# A nanobody on the RCK domain of TrkA

The surface we are looking at has two parts: a strand at the start of the chain, and a nearby helix carrying both hydrophobic and acidic side chains. It belongs to the C-terminal RCK domain of the Trk system potassium uptake protein TrkA homolog from Archaeoglobus fulgidus, and our binder was a nanobody.

Here is the target: MRIETLAEIEGTAVVEVVVRNTRLVGKALKDLPLPKDAIIGAIVRGNECLIPRGDTTIEYEDRLLVFAKWDEIEKIEEIFR

And here is the starting nanobody: QVQLQESGGGLVQAGGSLRLSCAASGRTDRLYFMGWFRQAPGKEREFVATIDLSDGSTYYTDSVKGRFTISRDNAKNTVYLQMNSLKPDDTAVYYCAAGRYLSSIYYKPKVYKYWGQGTQVTVSS

Here is the predicted structure of the unmutated complex.
């Protein structure tokens, strides 16, 4: 299971997605191929929650908290698959 | 593509029972939730019950707990809603719905990508 919808706020989804795409491991958030209006607000790594910056790098099996439009959820899941 | 087909609706007296069925066809291997919503005239579509297809967990809106039971037959990709002790307030069009992802907000219609055409349930006096 790779993505979970957690909340909806006025047409915006809050989702948790698991990083399984090894081609993205080590990339900074600013360099990820995210939809234009999608934002990563937190990274859950092991027992810690990180509040990231654009230069924060992702790791395999990180759980990303993402804010995005509903019509972008399938694309977000595919990016990190 | 997933198609959902409801059946089992009808007219029943208060205190009676009905069993709704929803058959899913097409690409059903990616479904995570199947459930039921209902809509009375002039009201918004409201959550009734859903089942997590991966582990069988069931969820209900408070007004139907103890009276309605959702169940599944994964061999046929069919879910059922057993409705007992029916009340006039249960009168509505009942819609089957299916979603592709795990969700903590399973009670919201936006979680469900696929919808049936609805079946009328009318509970008289």
């Amino acid at each position: 299971m790779r993505i979970e919808t957690l909340a909806e706020i006025e047409g915006t989804a809050v989702v948790e997605v698991v990083v399984r795409n090894t081609r993205l491991v080590g990339k900074a958030l600013k360099d990820l191929p995210l939809p234009k209006d999608a934002i990563i607000g937190a990274i859950v790594r092991g027992n810690e929650c990180l509040i990231p910056r654009g230069d924060t790098t992702i790791e395999y099996e990180d759980r990303l908290l993402v804010f995005a439009k509903w019509d972008e959820i399938e694309k977000i899941e595919e990016i990190f698959r | 593509q997933v198609q959902l087909q409801e059946s089992g609706g009808g007219l029943v007296q208060a205190g009676g029972s009905l069993r709704l069925s929803c058959a899913a066809s097409g690409r059903t291997d990616r479904l995570y939730f199947m459930g039921w919503f209902r809509q009375a005239p002039g009201k918004e579509r409201e959550f009734v019950a859903t089942i997590d297809l991966s582990d069988g967990s069931t969820y209900y809106t408070d007004s139907v707990k103890g009276r309605f039971t959702i169940s599944r037959d994964n061999a046929k990709n069919t879910v059922y809603l057993q409705m007992n002790s029916l009340k006039p307030d249960d009168t509505a069009v009942y819609y089957c719905a299916a979603g592709r992802y795990l969700s903590s907000i399973y009670y919201k219609p936006k979680v469900y990508k696929y919808w049936g055409q609805g079946t009328q349930v009318t509970v008289s006096s």

Numbering is sequential along each chain and follows no antibody scheme. The structures and binding effects all came from model predictions, so experiments might tell a different story.

The nanobody's CDR3 loop ran along the target's strand, I3 to E8, and reached its helix at W70, I73 and E74. Each mutant was built on the best design so far, which I'll call the reference, and compared with it. Every mutation was in the binder.

## S103R

With S103R, predicted affinity decreased sharply. This CDR3 serine had hydrogen-bonded to the target's T5, including its backbone, whereas the arginine mutant could not be placed reliably on the target. A long side chain probably could not reproduce such short-range bonding.

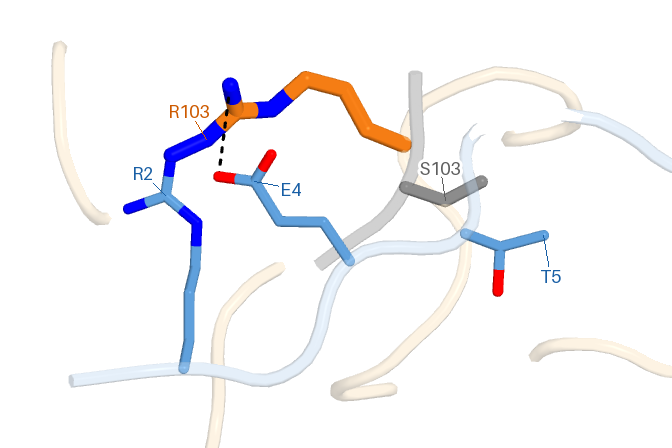
S103R is shown near the target's R2, E4 and T5, with the old side chain gray, the new one orange and target residues blue. Only one of the repeated predictions is pictured each time, with dashes for its possible hydrogen bonds; only those that persist from model to model count as bonds in the text.

## L102W

Next door, L102W scored far below the reference. Leucine had rested against the target's E4 while its backbone hydrogen-bonded to that of T5. Tryptophan gave no dependable binding arrangement, perhaps because its bulky ring kept the backbones apart.

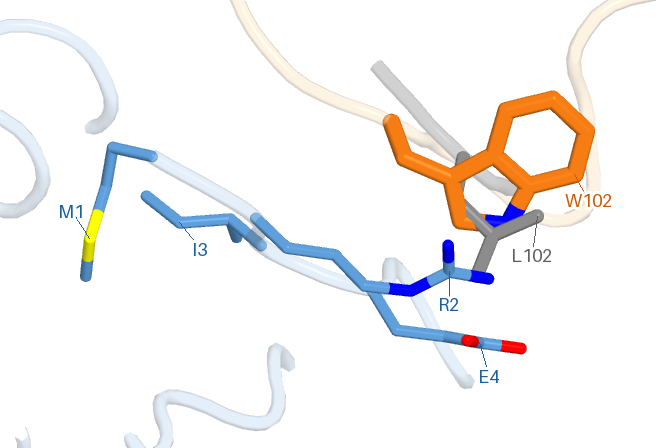
L102W is shown with the target's M1, R2, I3 and E4.

## K110H

K110H, further along CDR3, improved predicted binding. Lysine had simply leaned on the target's E8 and W70. Histidine kept that packing and added hydrogen bonds to the same residues, so its compact polar ring seemed well suited to a spot shared by an acid and an aromatic. This mutant became the reference.

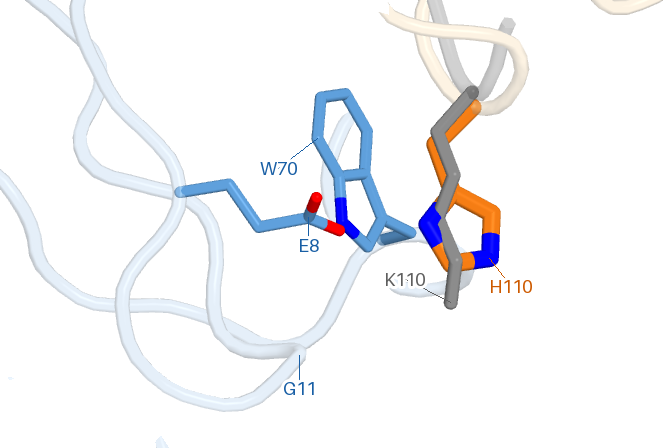
K110H appears beside the target's E8, G11 and W70.

## S103G

Predicted binding was greatly reduced by S103G. Glycine removed the hydroxyl available for bonding to the target's T5, and no convincing complex emerged. Since glycine cannot crowd anything, bulk alone could not explain this position's sensitivity. Lost hydrogen bonding or a floppier loop were likelier causes.

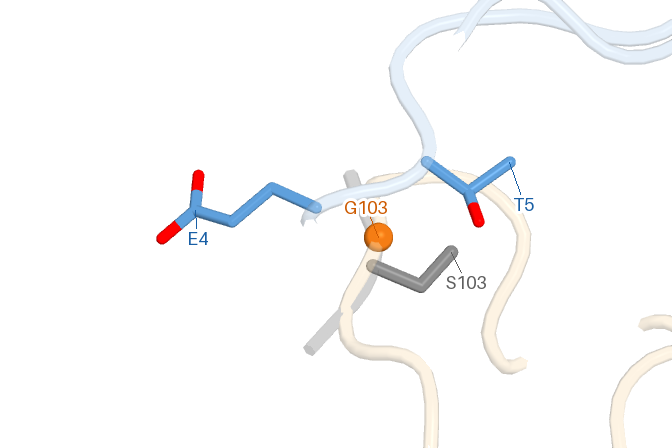
S103G is drawn with the target's E4 and T5.

## S104H

The S104H mutant scored well below the reference. Serine had held the target's T5 through a backbone-to-backbone hydrogen bond, and with histidine the docking became uncertain. Histidine could in principle make that same bond, so the contacts left the result unexplained, though a rigid ring near the backbone may have fitted poorly.

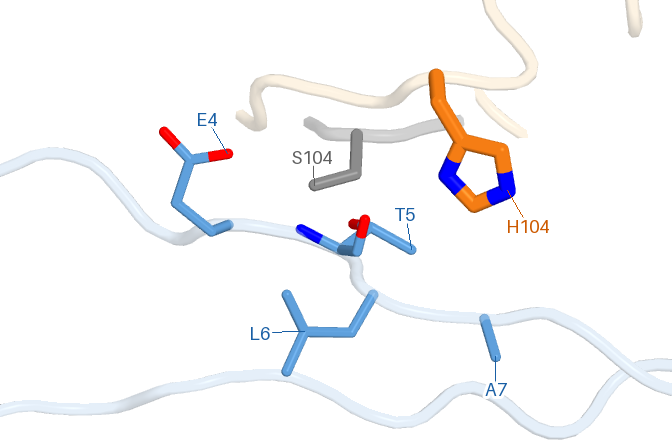
S104H is shown alongside the target's E4, T5, L6 and A7.

## I105N

For I105N, predicted affinity decreased steeply. In the reference, isoleucine nestled among the target's T5, L6, A7 and W70, spanning strand and helix. The asparagine mutant had no trustworthy placement, which suggested that a polar amide was a poor substitute on this largely hydrophobic patch.

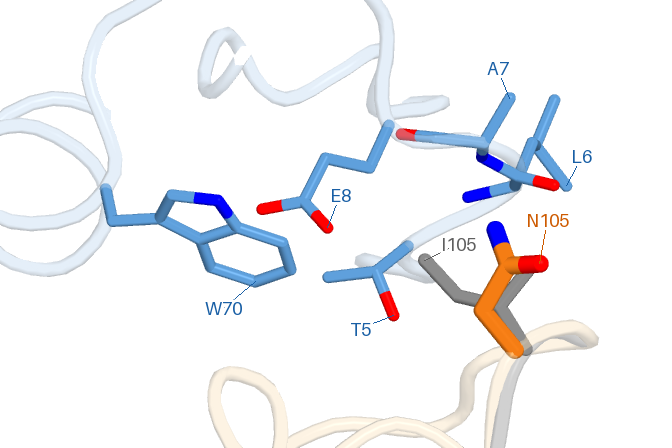
The I105N mutant is laid onto the earlier design's pose, with the target's T5, L6, A7, E8 and W70.

## S104R

S104R increased predicted affinity. Arginine preserved serine's backbone bond to the target's T5, formed a salt bridge with E4 and lay against L6. Recall histidine at this position: size was evidently not the whole problem, and a flexible chain with a positive tip could apparently reach the acid without disturbing the backbone. The reference now carried K110H/S104R.

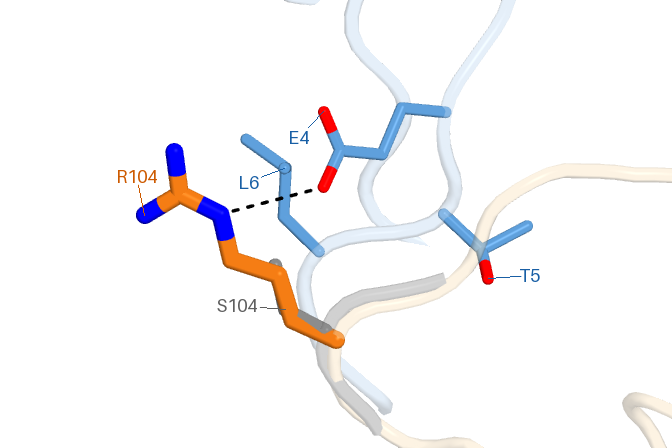
S104R is pictured with the target's E4, T5 and L6.

## L102A

Predicted binding was improved by L102A. Leucine had been touching the target's M1 and E4. Alanine gave up M1 but retained the E4 contact and the backbone bond to T5. Lost packing does not explain a gain, but a smaller side chain may have let the backbones pair more comfortably. From here on, the reference was K110H/S104R/L102A.

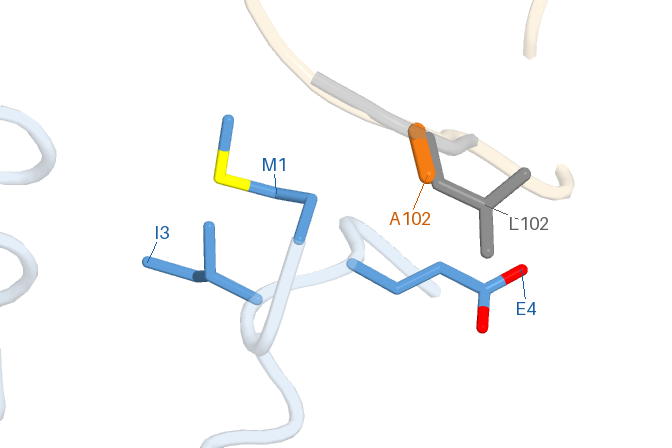
L102A is seen next to the target's M1, I3 and E4.

## R100K

R100K left predicted binding essentially unchanged. On the helix side of CDR3, arginine had packed against the target's E74 and formed salt bridges with E74 and E77. Lysine kept only the E74 bridge, hinting that a positive charge near that glutamate sufficed. The reference kept its arginine.

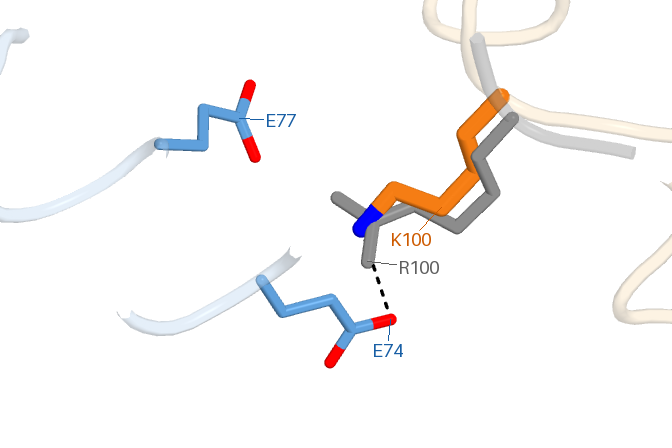
R100K is shown with the target's E74 and E77.

## S54D

Over in CDR2, S54D scored about level with the reference. Neither serine nor aspartate made lasting contact with the target, so the added charge presumably had little to act on. It was not carried forward.

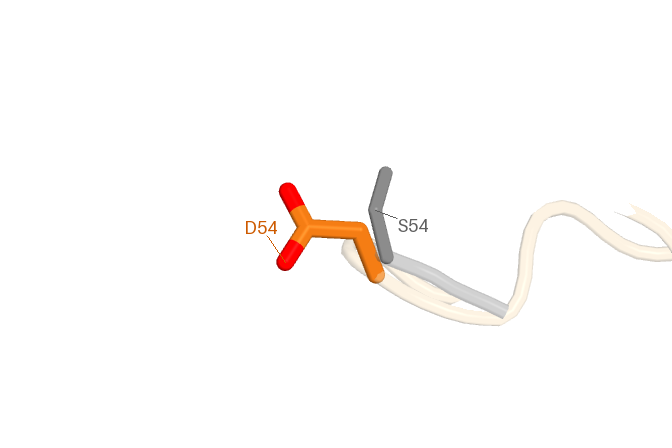
S54D is shown with no target residue close enough to be drawn.

## Y101F

With Y101F, predicted affinity stayed about the same. This CDR3 tyrosine had packed against the target's I3, I73 and E77 and hydrogen-bonded to E77. Phenylalanine kept the packing and extended it to E74, but the hydrogen bond disappeared, as did the salt bridge from the binder's R100 to E77. The ring therefore seemed to matter more than its hydroxyl. Tyrosine stayed.

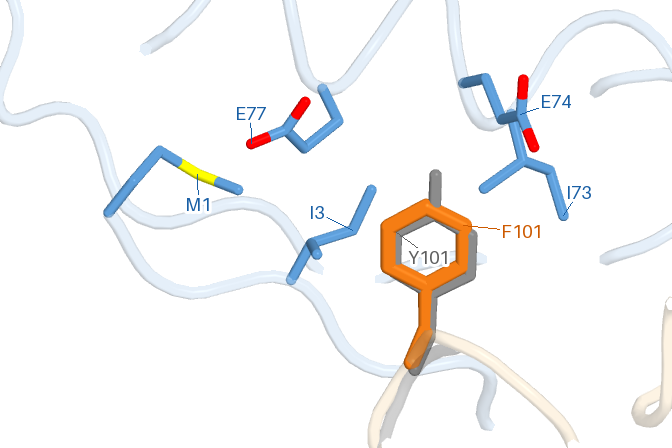
Y101F is drawn among the target's M1, I3, I73, E74 and E77.

## V111I

V111I reduced predicted binding. Valine and isoleucine alike sat against the target's W70 at this CDR3 position, so the contacts offered no explanation. Possibly the extra carbon disturbed an already snug fit. Valine was retained.

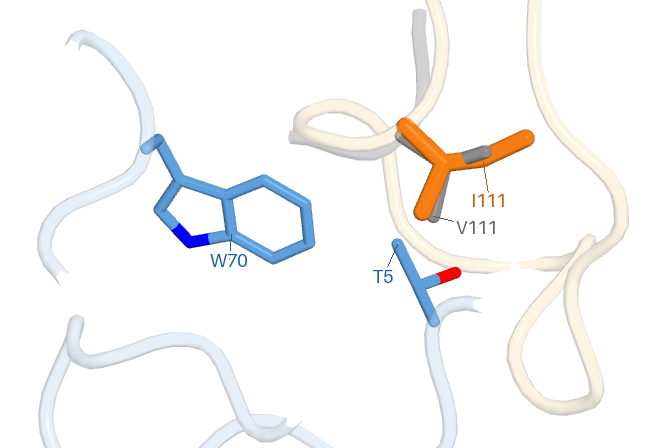
V111I appears with the target's T5 and W70.

## A102V

A large decrease in predicted affinity followed A102V. Alanine had touched the target's E4 and paired its backbone with T5, while valine yielded no reliable complex. The larger leucine had been accommodated here, so shape was the likelier issue: valine branches right beside the backbone, where room may have been scarce.

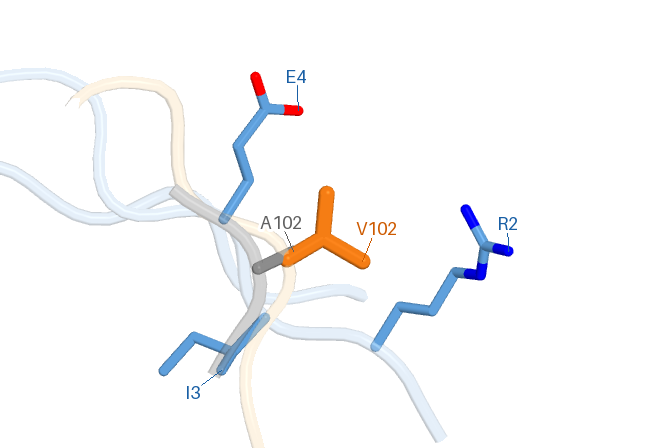
A102V is shown near the target's R2, I3 and E4.

## S103V

S103V scored far below the reference. Valine is fairly small, but it has no hydroxyl to continue serine's hydrogen bond with the target's T5, and the mutant's position on the target was unresolved. Both the missing polar group and the branching could have contributed.

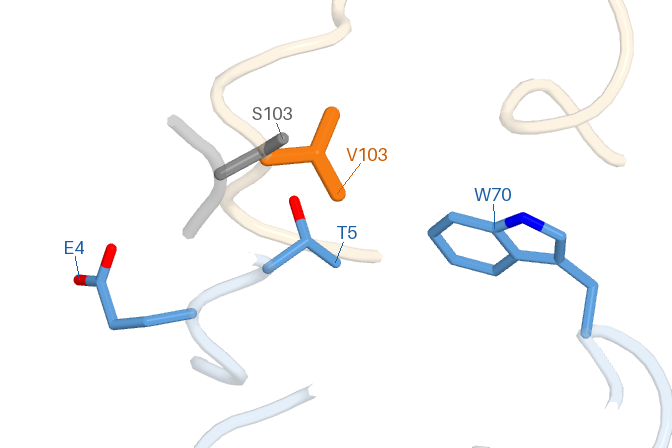
S103V is pictured beside the target's E4, T5 and W70.

## I105Y

Predicted binding was strongly reduced with I105Y. Isoleucine had been tucked against the target's L6, A7, E8 and W70, and tyrosine produced no credible docking. Taken with asparagine, this suggested that the patch needed a side chain both nonpolar and modest in size.

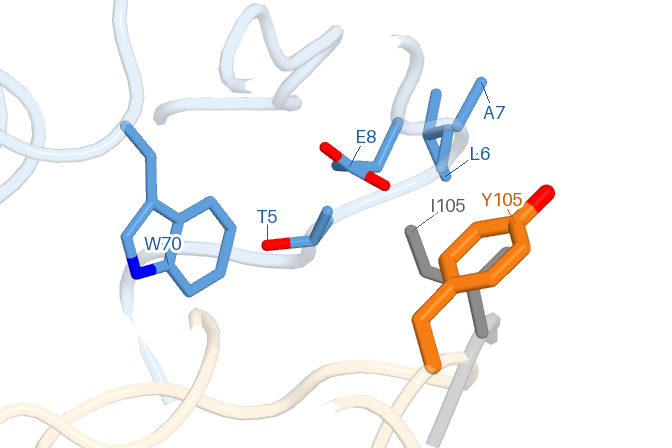
I105Y is shown with the target's T5, L6, A7, E8 and W70.

## S103Y

Under S103Y, predicted affinity decreased markedly. Serine's hydrogen bond to the target's T5 gave way to a complex that could not be modelled with confidence. Tyrosine does have a hydroxyl, but at the far end of a large ring, probably too distant to do the same job.

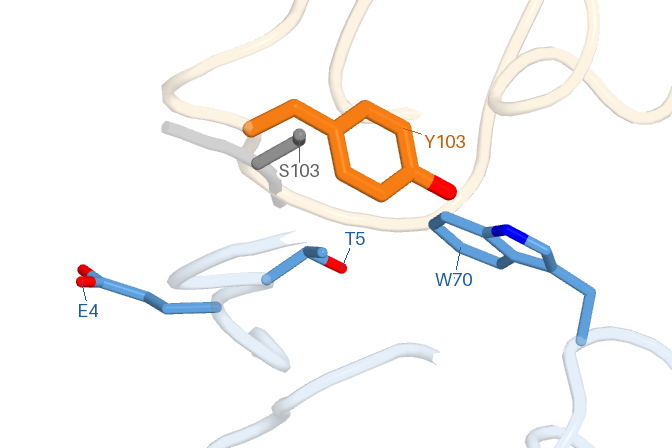
S103Y is drawn alongside the target's E4, T5 and W70.

## What this target wants from a binder

The best design overall was L102A/S104R/K110H, which scored far above the starting nanobody and had a confidently predicted interface.

Its sequence was: QVQLQESGGGLVQAGGSLRLSCAASGRTDRLYFMGWFRQAPGKEREFVATIDLSDGSTYYTDSVKGRFTISRDNAKNTVYLQMNSLKPDDTAVYYCAAGRYASRIYYKPHVYKYWGQGTQVTVSS

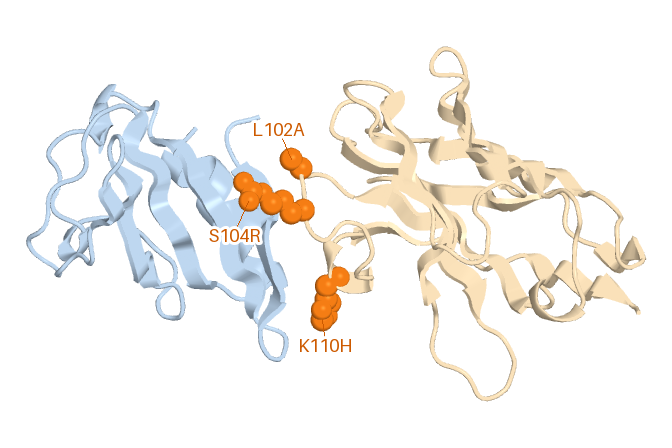
The whole final complex is shown with the target pale blue, the binder pale orange and the side chains that differ from the start as orange spheres.

So what did the predictions favor? Above all, they favored a close fit between binder positions 102 to 105 and the target's strand, with the backbones of 102 and 104 bonded to T5. Alanine did best at 102, and serine was the only residue tolerated among those tried at 103. Arginine at 104 reached the target's E4, despite lying near the like-charged R63, and isoleucine at 105 covered the patch around L6 and W70.

Around that core, they favored histidine at 110 for bonding to the target's E8 and W70, and valine at 111 against W70. Either aromatic tried at 101 served against I3 and I73, as did either positive residue at 100 facing E74. The binder's K108 and K113 also formed salt bridges, to E8 and E74 respectively, though neither was varied.

The predictions argued against replacing S103, and against tryptophan or valine at 102, histidine at 104, asparagine or tyrosine at 105, and isoleucine at 111. They favored keeping the backbone pairing intact and adding polar contacts to the acidic residues around it.